# Side chains at the interface of a minibinder with an ADF-H domain

The target was an ADF-H (actin-depolymerizing factor homology) domain-containing protein from the yeast family Pichiaceae, possibly represented here by a single domain.

Target sequence: MEAQIYNIDSNTYEIKFEESEYPIDSINSLIEELPDNSPRFIILSYPFESKDGRKVNPLIFIYWRPSTSKQDNKMLFAGCLDLFKDQVSASKFIEIVDEEEFEDLVDQIMQ

The starting design was a helical minibinder of 79 residues: MREFREEDREEFRELRRRYLEFALRNGDDENEAVKRAEKAAGRAMVYYTLASKLGGSDEEVRRRYRAALAELRAALEAA

Backbone model:
Amino acid sequence: MEAQIYNIDSNTYEIKFEESEYPIDSINSLIEELPDNSPRFIILSYPFESKDGRKVNPLIFIYWRPSTSKQDNKMLFAGCLDLFKDQVSASKFIEIVDEEEFEDLVDQIMQ
Amino acid sequence: MREFREEDREEFRELRRRYLEFALRNGDDENEAVKRAEKAAGRAMVYYTLASKLGGSDEEVRRRYRAALAELRAALEAA
């Protein structure tokens, strides 16, 4: 799997790729890169084998929106959400508001 | 239009204040009314900033801004 994290510049409102020091190649490493009090947009490539034995690699848009985020940041990301969705053409959209919700993520991807 | 009129700025400031007060009182991220208002307020802020800083088709940006404000007002009144 691979993940890319995007932030929004609060002055220009530009959606920017946020580089990580190491590749994000697991759900745990993704969680470690996420701030606990600020939203992010995440594009996740998650290859798996479907029930009929086919190998698939869906593109998943994850909206990380922790409840502890400042209201201005929640507002900013919510305002840009549809613009980002239109650009990325993901197979699934999943909103996650706390770290615990990642426990269900793989099941949601495979549905 | 390169700049919004003072009336346009004042309307956004009023509605943003009402949204922030509403979100603070209702604090539940699963609250559909808060999420509806949040999205509309965010879109209004984005188009206000675009009109103020970047230029371009002022009529289209202004139209989207006013639509976002109308949706924000509707979301706050429905709550």

The site on the target centred on a helical stretch from Gln71 to Leu83, flanked by strand residues Tyr13, Tyr63 and Glu95 and loop residues Thr12, Arg65 and Ser67. Every structure and binding outcome described here was computed rather than measured. Each mutant was made from, and compared with, the reference, meaning the best design up to that point.

## The helices and their connecting loop

The first mutant combined Leu20Ile, Asp29Leu, Ala41Leu and Arg43Ile. In the binder, Leu20 had grazed the target's Gln71 and Asp72, Ala41 lay against Met75, and Arg43 against Gly79. Asp29, in the loop, touched Ser67 and formed salt bridges with Arg65 and Lys74. So mutated, the binder was predicted to bind far less strongly. No reliable pose emerged; lost charge pairing and crowding at Met75 were both plausible causes.

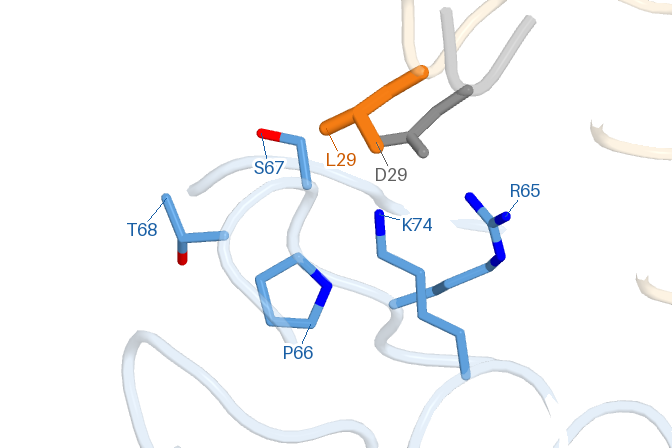
Asp29Leu overlaid on the reference pose near Arg65, Ser67 and Lys74, with the old side chain gray, the new one orange and target residues blue. Each close-up shows one of several predicted models, with close polar atoms joined by dashes; a bond that most other predictions lack is treated as absent in the text.

Lys35Arg and Met45Leu altered the binder's second helix, where Lys35 had paired with the target's Glu95 and Met45 had rested on Tyr13, Met75 and Leu76. The predicted outcome was a much more stable complex, and this mutant became the reference. Arg35 kept the salt bridge and also lay against Arg65, despite their like charges, while Leu45 retained only Tyr13. Binder Asp28 gained contacts with Arg65, Gln71 and Lys74. The broad guanidinium group of arginine, which can stack on another arginine, may have helped, although neither mutation was tested alone.

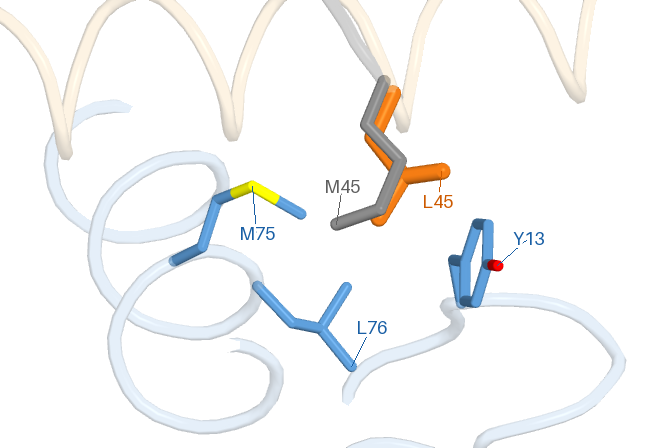
Met45Leu beside the target's Tyr13, Met75 and Leu76.

## The surface around Gln71 and Tyr13

Leu20Phe and Leu45Ala replaced binder leucines that rested on the target's Gln71 and Tyr13, respectively. With this pair, predicted affinity fell sharply, and the binder could not be placed with confidence. Alanine was perhaps too short to cover the tyrosine ring, but its effect could not be separated from that of the phenylalanine.

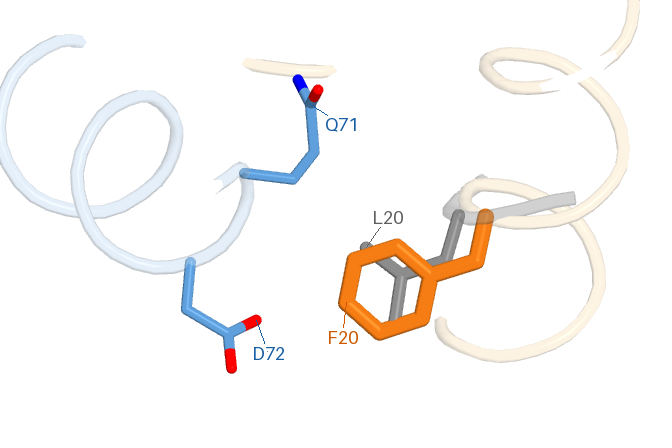
Leu20Phe overlaid on the reference pose near Gln71 and Asp72.

Leu20Phe was next paired with Arg43Glu, which reversed the charge of a side chain lying over the target's Gly79. This binder was expected to bind much less strongly and had no dependable pose. Glutamate near the target's Asp82 may have been unfavorable in this setting, or the larger ring may have fitted poorly at Gln71.

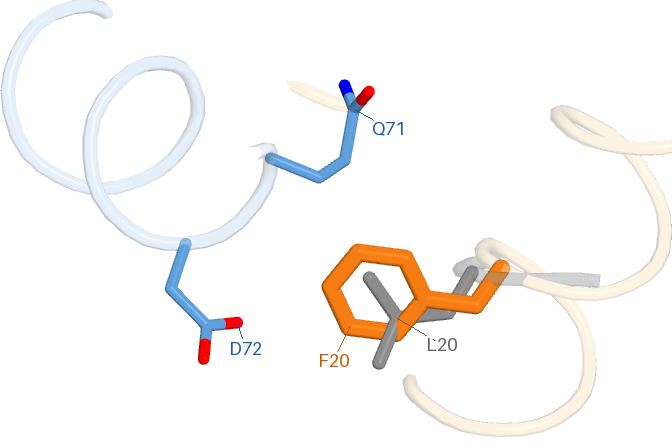
Leu20Phe, from the pairing with Arg43Glu, overlaid near Gln71 and Asp72.

## The central target helix and its margins

Another mutant carried Glu38Lys and Val46Leu. Binder Glu38 had formed a salt bridge with the target's Arg65, hydrogen-bonded to Gln71 and touched Lys74 and Ala78; Val46 had only brushed Tyr13, Leu76 and Cys80. The mutations greatly destabilized the modelled complex, leaving its geometry uncertain. A lysine between Arg65 and Lys74 would replace attraction with repulsion, which made it the likelier cause.

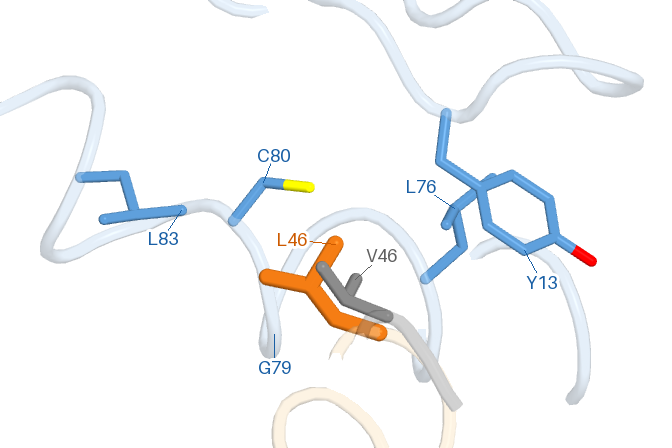
Val46Leu overlaid on the reference pose among Tyr13, Leu76, Gly79, Cys80 and Leu83.

Tyr19Thr, Leu20Tyr, Arg35Glu and Lys53Leu were introduced together. The binder's Tyr19 had hydrogen-bonded to the target's Gln71 and covered Met75, Leu20 had adjoined Gln71, Arg35 had spanned Arg65 and Glu95, and Lys53 had scarcely reached Thr12. Computed affinity dropped steeply, with no credible pose. Threonine probably lacked the reach of tyrosine, and glutamate at 35 would have faced the like charge of Glu95.

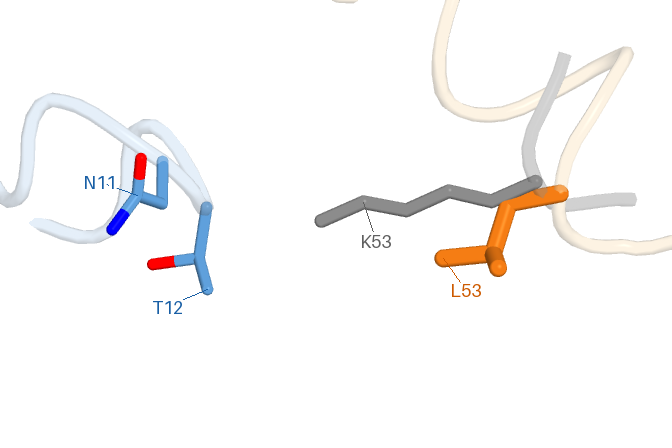
Lys53Leu overlaid on the reference pose near Asn11 and Thr12.

Arg35Lys restored the original residue opposite the target's Glu95 and Arg65, while Ala41Leu enlarged the methyl group resting on Met75. The resulting binder was predicted to bind far more weakly and was not reliably docked. Because lysine had supported an interface in the starting design, suspicion fell more on Leu41, which may have been too bulky to sit against the methionine.

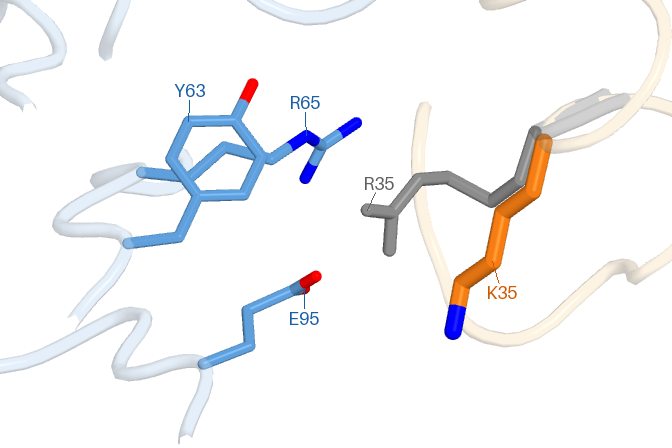
Arg35Lys overlaid on the reference pose near Tyr63, Arg65 and Glu95.

Arg35Asp, Ala41Ile, Gly42Leu and Arg43His all lay in the binder's second helix. Arg35 had paired with the target's Glu95, Ala41 had met Met75, Gly42 had skimmed Met75 and Gly79, and Arg43 had covered Gly79. The computed outcome was severe destabilization, without a trustworthy pose. Bulk at 41 and 42 could have held the helices apart, and aspartate would be expected to repel Glu95.

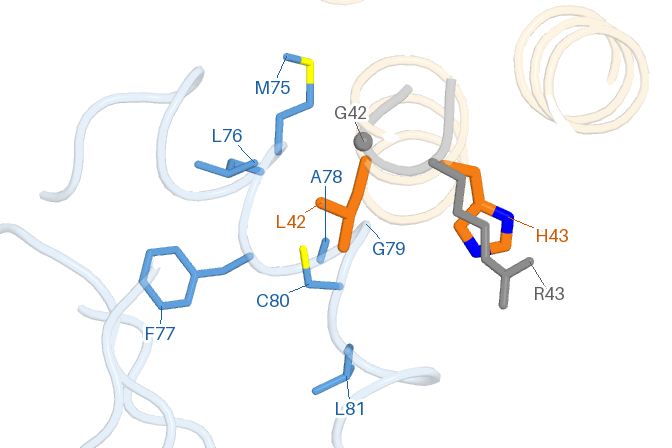
Gly42Leu and Arg43His overlaid on the reference pose along the target helix from Met75 to Leu81.

Leu20Phe and Arg43Glu, at the binder positions facing Gln71 and Gly79, were then combined with Thr49Leu and Glu77Asp. Thr49 had touched the target's Tyr13, whereas Glu77, in the third helix, had no persistent contact. Predicted affinity rose, and the mutant became the reference. Phe20 spread across Gln71, Asp72 and Met75, Glu43 stayed on Gly79 despite nearby Asp82, Leu49 rested on Tyr13, and Asp77 remained uninvolved. Binder Leu45 lost Tyr13, and Asp28 lost its hydrogen bond to Gln71.

Since Leu20Phe and Arg43Glu had fared badly as a pair, the difference lay in the added mutations. A more hydrophobic partner for Tyr13 was the natural explanation, although Thr49Leu was not separated from Glu77Asp.

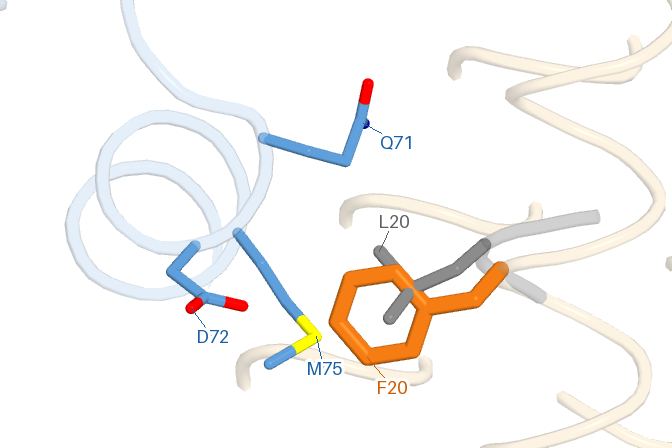
Leu20Phe against the target's Gln71, Asp72 and Met75.

## The first binder helix and the charged patch

Arg16Ile and Ala23Val changed the binder's first helix, where Arg16 by then only grazed the target's Asp72 and Met75, and Ala23 lay on Gln71. With these mutations the binder was predicted to bind more strongly, and it became the reference. Ile16 lightly touched Met75, and Val23 kept the Gln71 contact. In the binder's loop, Glu30 took over from Asp29 at Arg65, Ser67 and Lys74. Valine may have filled the space beside Gln71 better, but the contacts did not establish a cause.

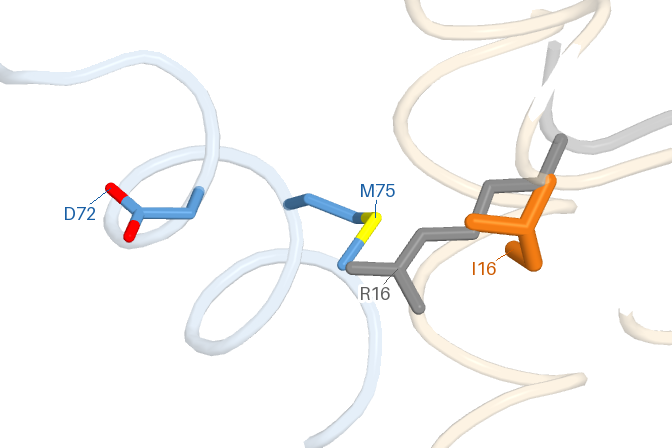
Arg16Ile near the target's Asp72 and Met75.

Arg35Met and Glu38Met removed the binder charges that had paired with the target's Glu95 and Arg65, respectively. The predicted result was a far less stable complex with no well-defined pose. Methionine offered comparable length but could not form salt bridges, suggesting that this patch needed charge as well as shape.

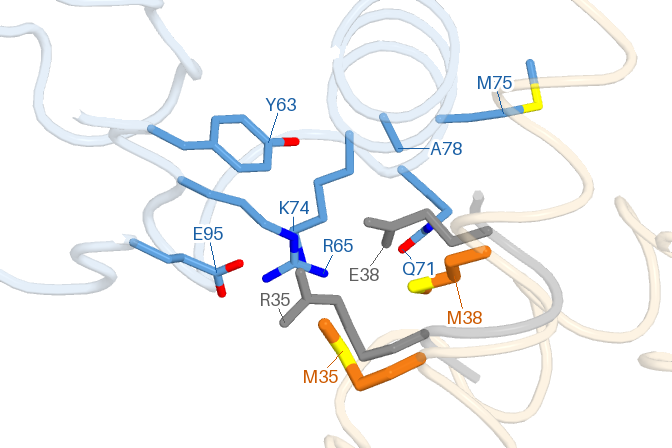
Glu38Met and Arg35Met overlaid on the reference pose near Arg65, Gln71, Lys74 and Glu95.

Tyr19Phe and Phe20Leu, at binder positions covering the target's Gln71 and Met75, came with Arg35Ile and Glu38Gly, at those paired with Glu95 and Arg65. Expected affinity fell greatly, and no convincing pose was found. Leucine at 20 had served in earlier references, so the loss of the tyrosine hydroxyl and the salt bridges seemed more important.

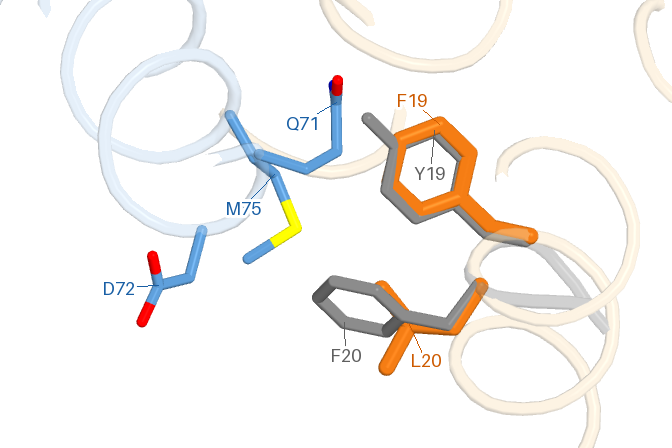
Phe20Leu and Tyr19Phe overlaid on the reference pose near Gln71, Asp72 and Met75.

Arg13Glu and Asn26Glu changed residues of the binder's first helix that had no lasting contact with the target. This binder was predicted to bind about as strongly, and the reference was retained. Neither glutamate engaged the target, which probably explained the tolerance. In the binder's loop, Asp29 resumed contact with Arg65 and Ser67 as Glu30 withdrew.

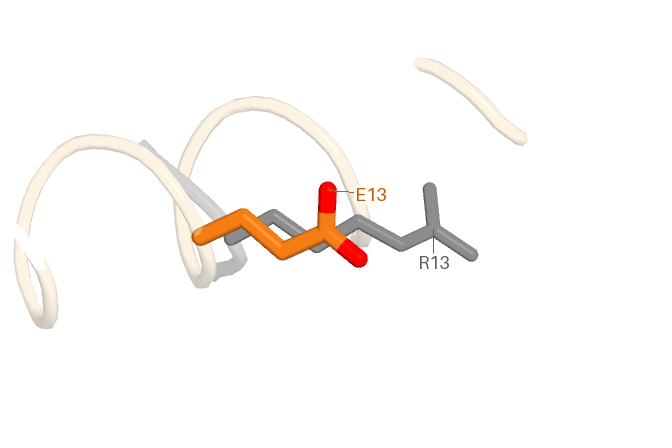
Arg13Glu, with no target residue close enough to be drawn.

## The contact with Met75

Ala41Gly removed the binder's methyl group from the target's Met75, and the accompanying Ala75Ile lay in the binder's third helix, without steady target contact. The pair destabilized the modelled complex. Gly41 only brushed Met75, Ile75 remained outside the interface, and Asp29 replaced Glu30 in the salt bridges to Arg65 and Lys74. Glycine plausibly cost both packing and helix stability, though an indirect effect of isoleucine could not be excluded.

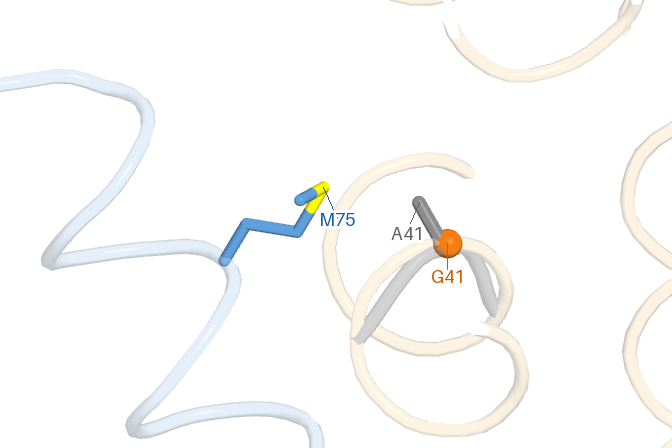
Ala41Gly beside the target's Met75.

Ala41Gly, again opposite Met75, was also combined with Leu15Gly, at a binder position lacking regular target contact. Here predicted affinity fell a long way, and the pose was unresolved. A glycine in each of the binding helices may have loosened the fold that presented the interface.

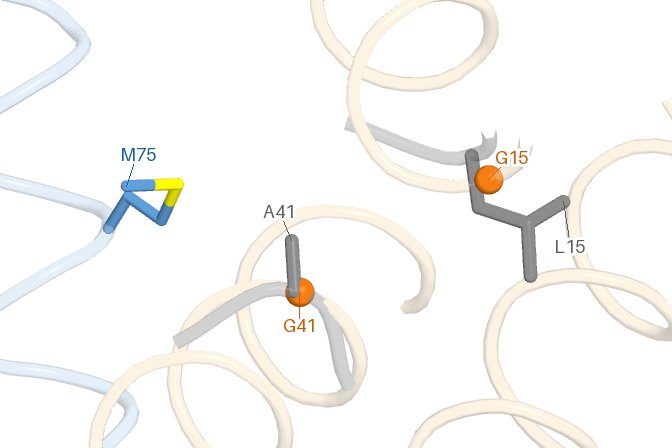
Ala41Gly and Leu15Gly overlaid on the reference pose, with the target's Met75.

Tyr19Val, Arg35Trp, Glu38Arg and Gly42Leu replaced binder residues that had, respectively, hydrogen-bonded to the target's Gln71, paired with Glu95, paired with Arg65 and skimmed Met75 and Gly79. The binder was predicted to bind far less strongly, with no secure placement. Lost polar contacts, repulsion from Arg65 and crowding at 42 could each have contributed.

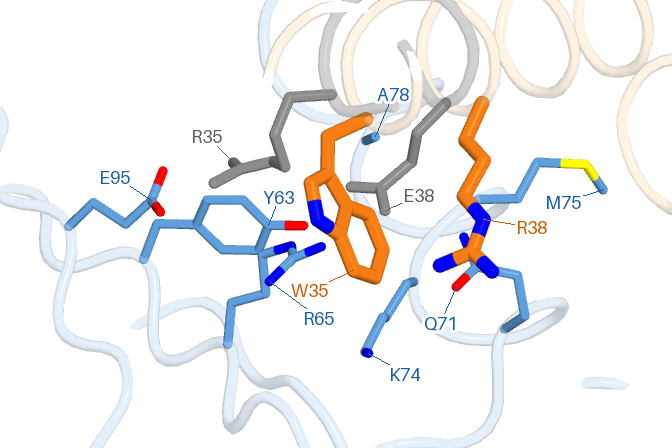
Glu38Arg and Arg35Trp overlaid on the reference pose near Arg65, Lys74 and Glu95.

## Requirements of the site

The best design carried Arg16Ile, Leu20Phe, Ala23Val, Lys35Arg, Arg43Glu, Met45Leu, Thr49Leu and Glu77Asp. Its interface was modelled with confidence, and it was predicted to bind far better than the starting design.

Final sequence: MREFREEDREEFRELIRRYFEFVLRNGDDENEAVRRAEKAAGEALVYYLLASKLGGSDEEVRRRYRAALAELRAALDAA

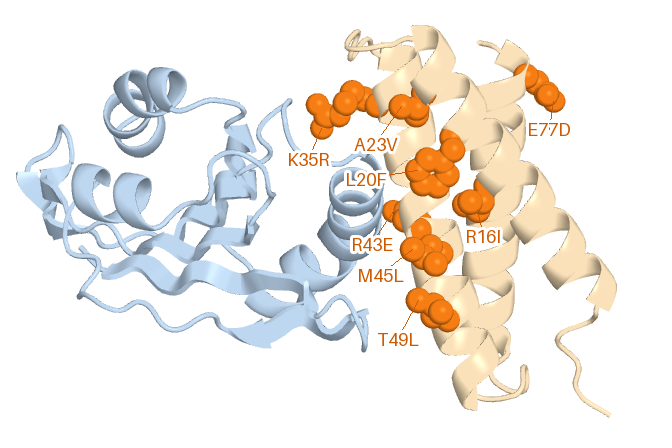
The final complex, with the target pale blue, the binder pale orange and side chains that differ from the start as orange spheres.

The predictions favored a binder that covered the target's Gln71 and Met75 with Tyr19, Phe20 and Val23, keeping the tyrosine's hydrogen bond to Gln71. Along the second helix they favored alanine at 41 against Met75, glycine at 42, valine at 46 over Gly79, and leucine at 49 against Tyr13. Around this packing they favored complementary charges: Glu38 and an acidic loop residue at 29 or 30 for the target's Arg65 and Lys74, Arg35 for Glu95, and Lys39, which was never varied, for Asp82.

The predictions disfavored removing or reversing the charges at 35 and 38, enlarging 41 or 42, and introducing glycine into the binding helices. Phe20 and Glu43 were favored only in combination with other mutations. Because every mutant carried several changes, these preferences applied more securely to the combinations than to any single residue.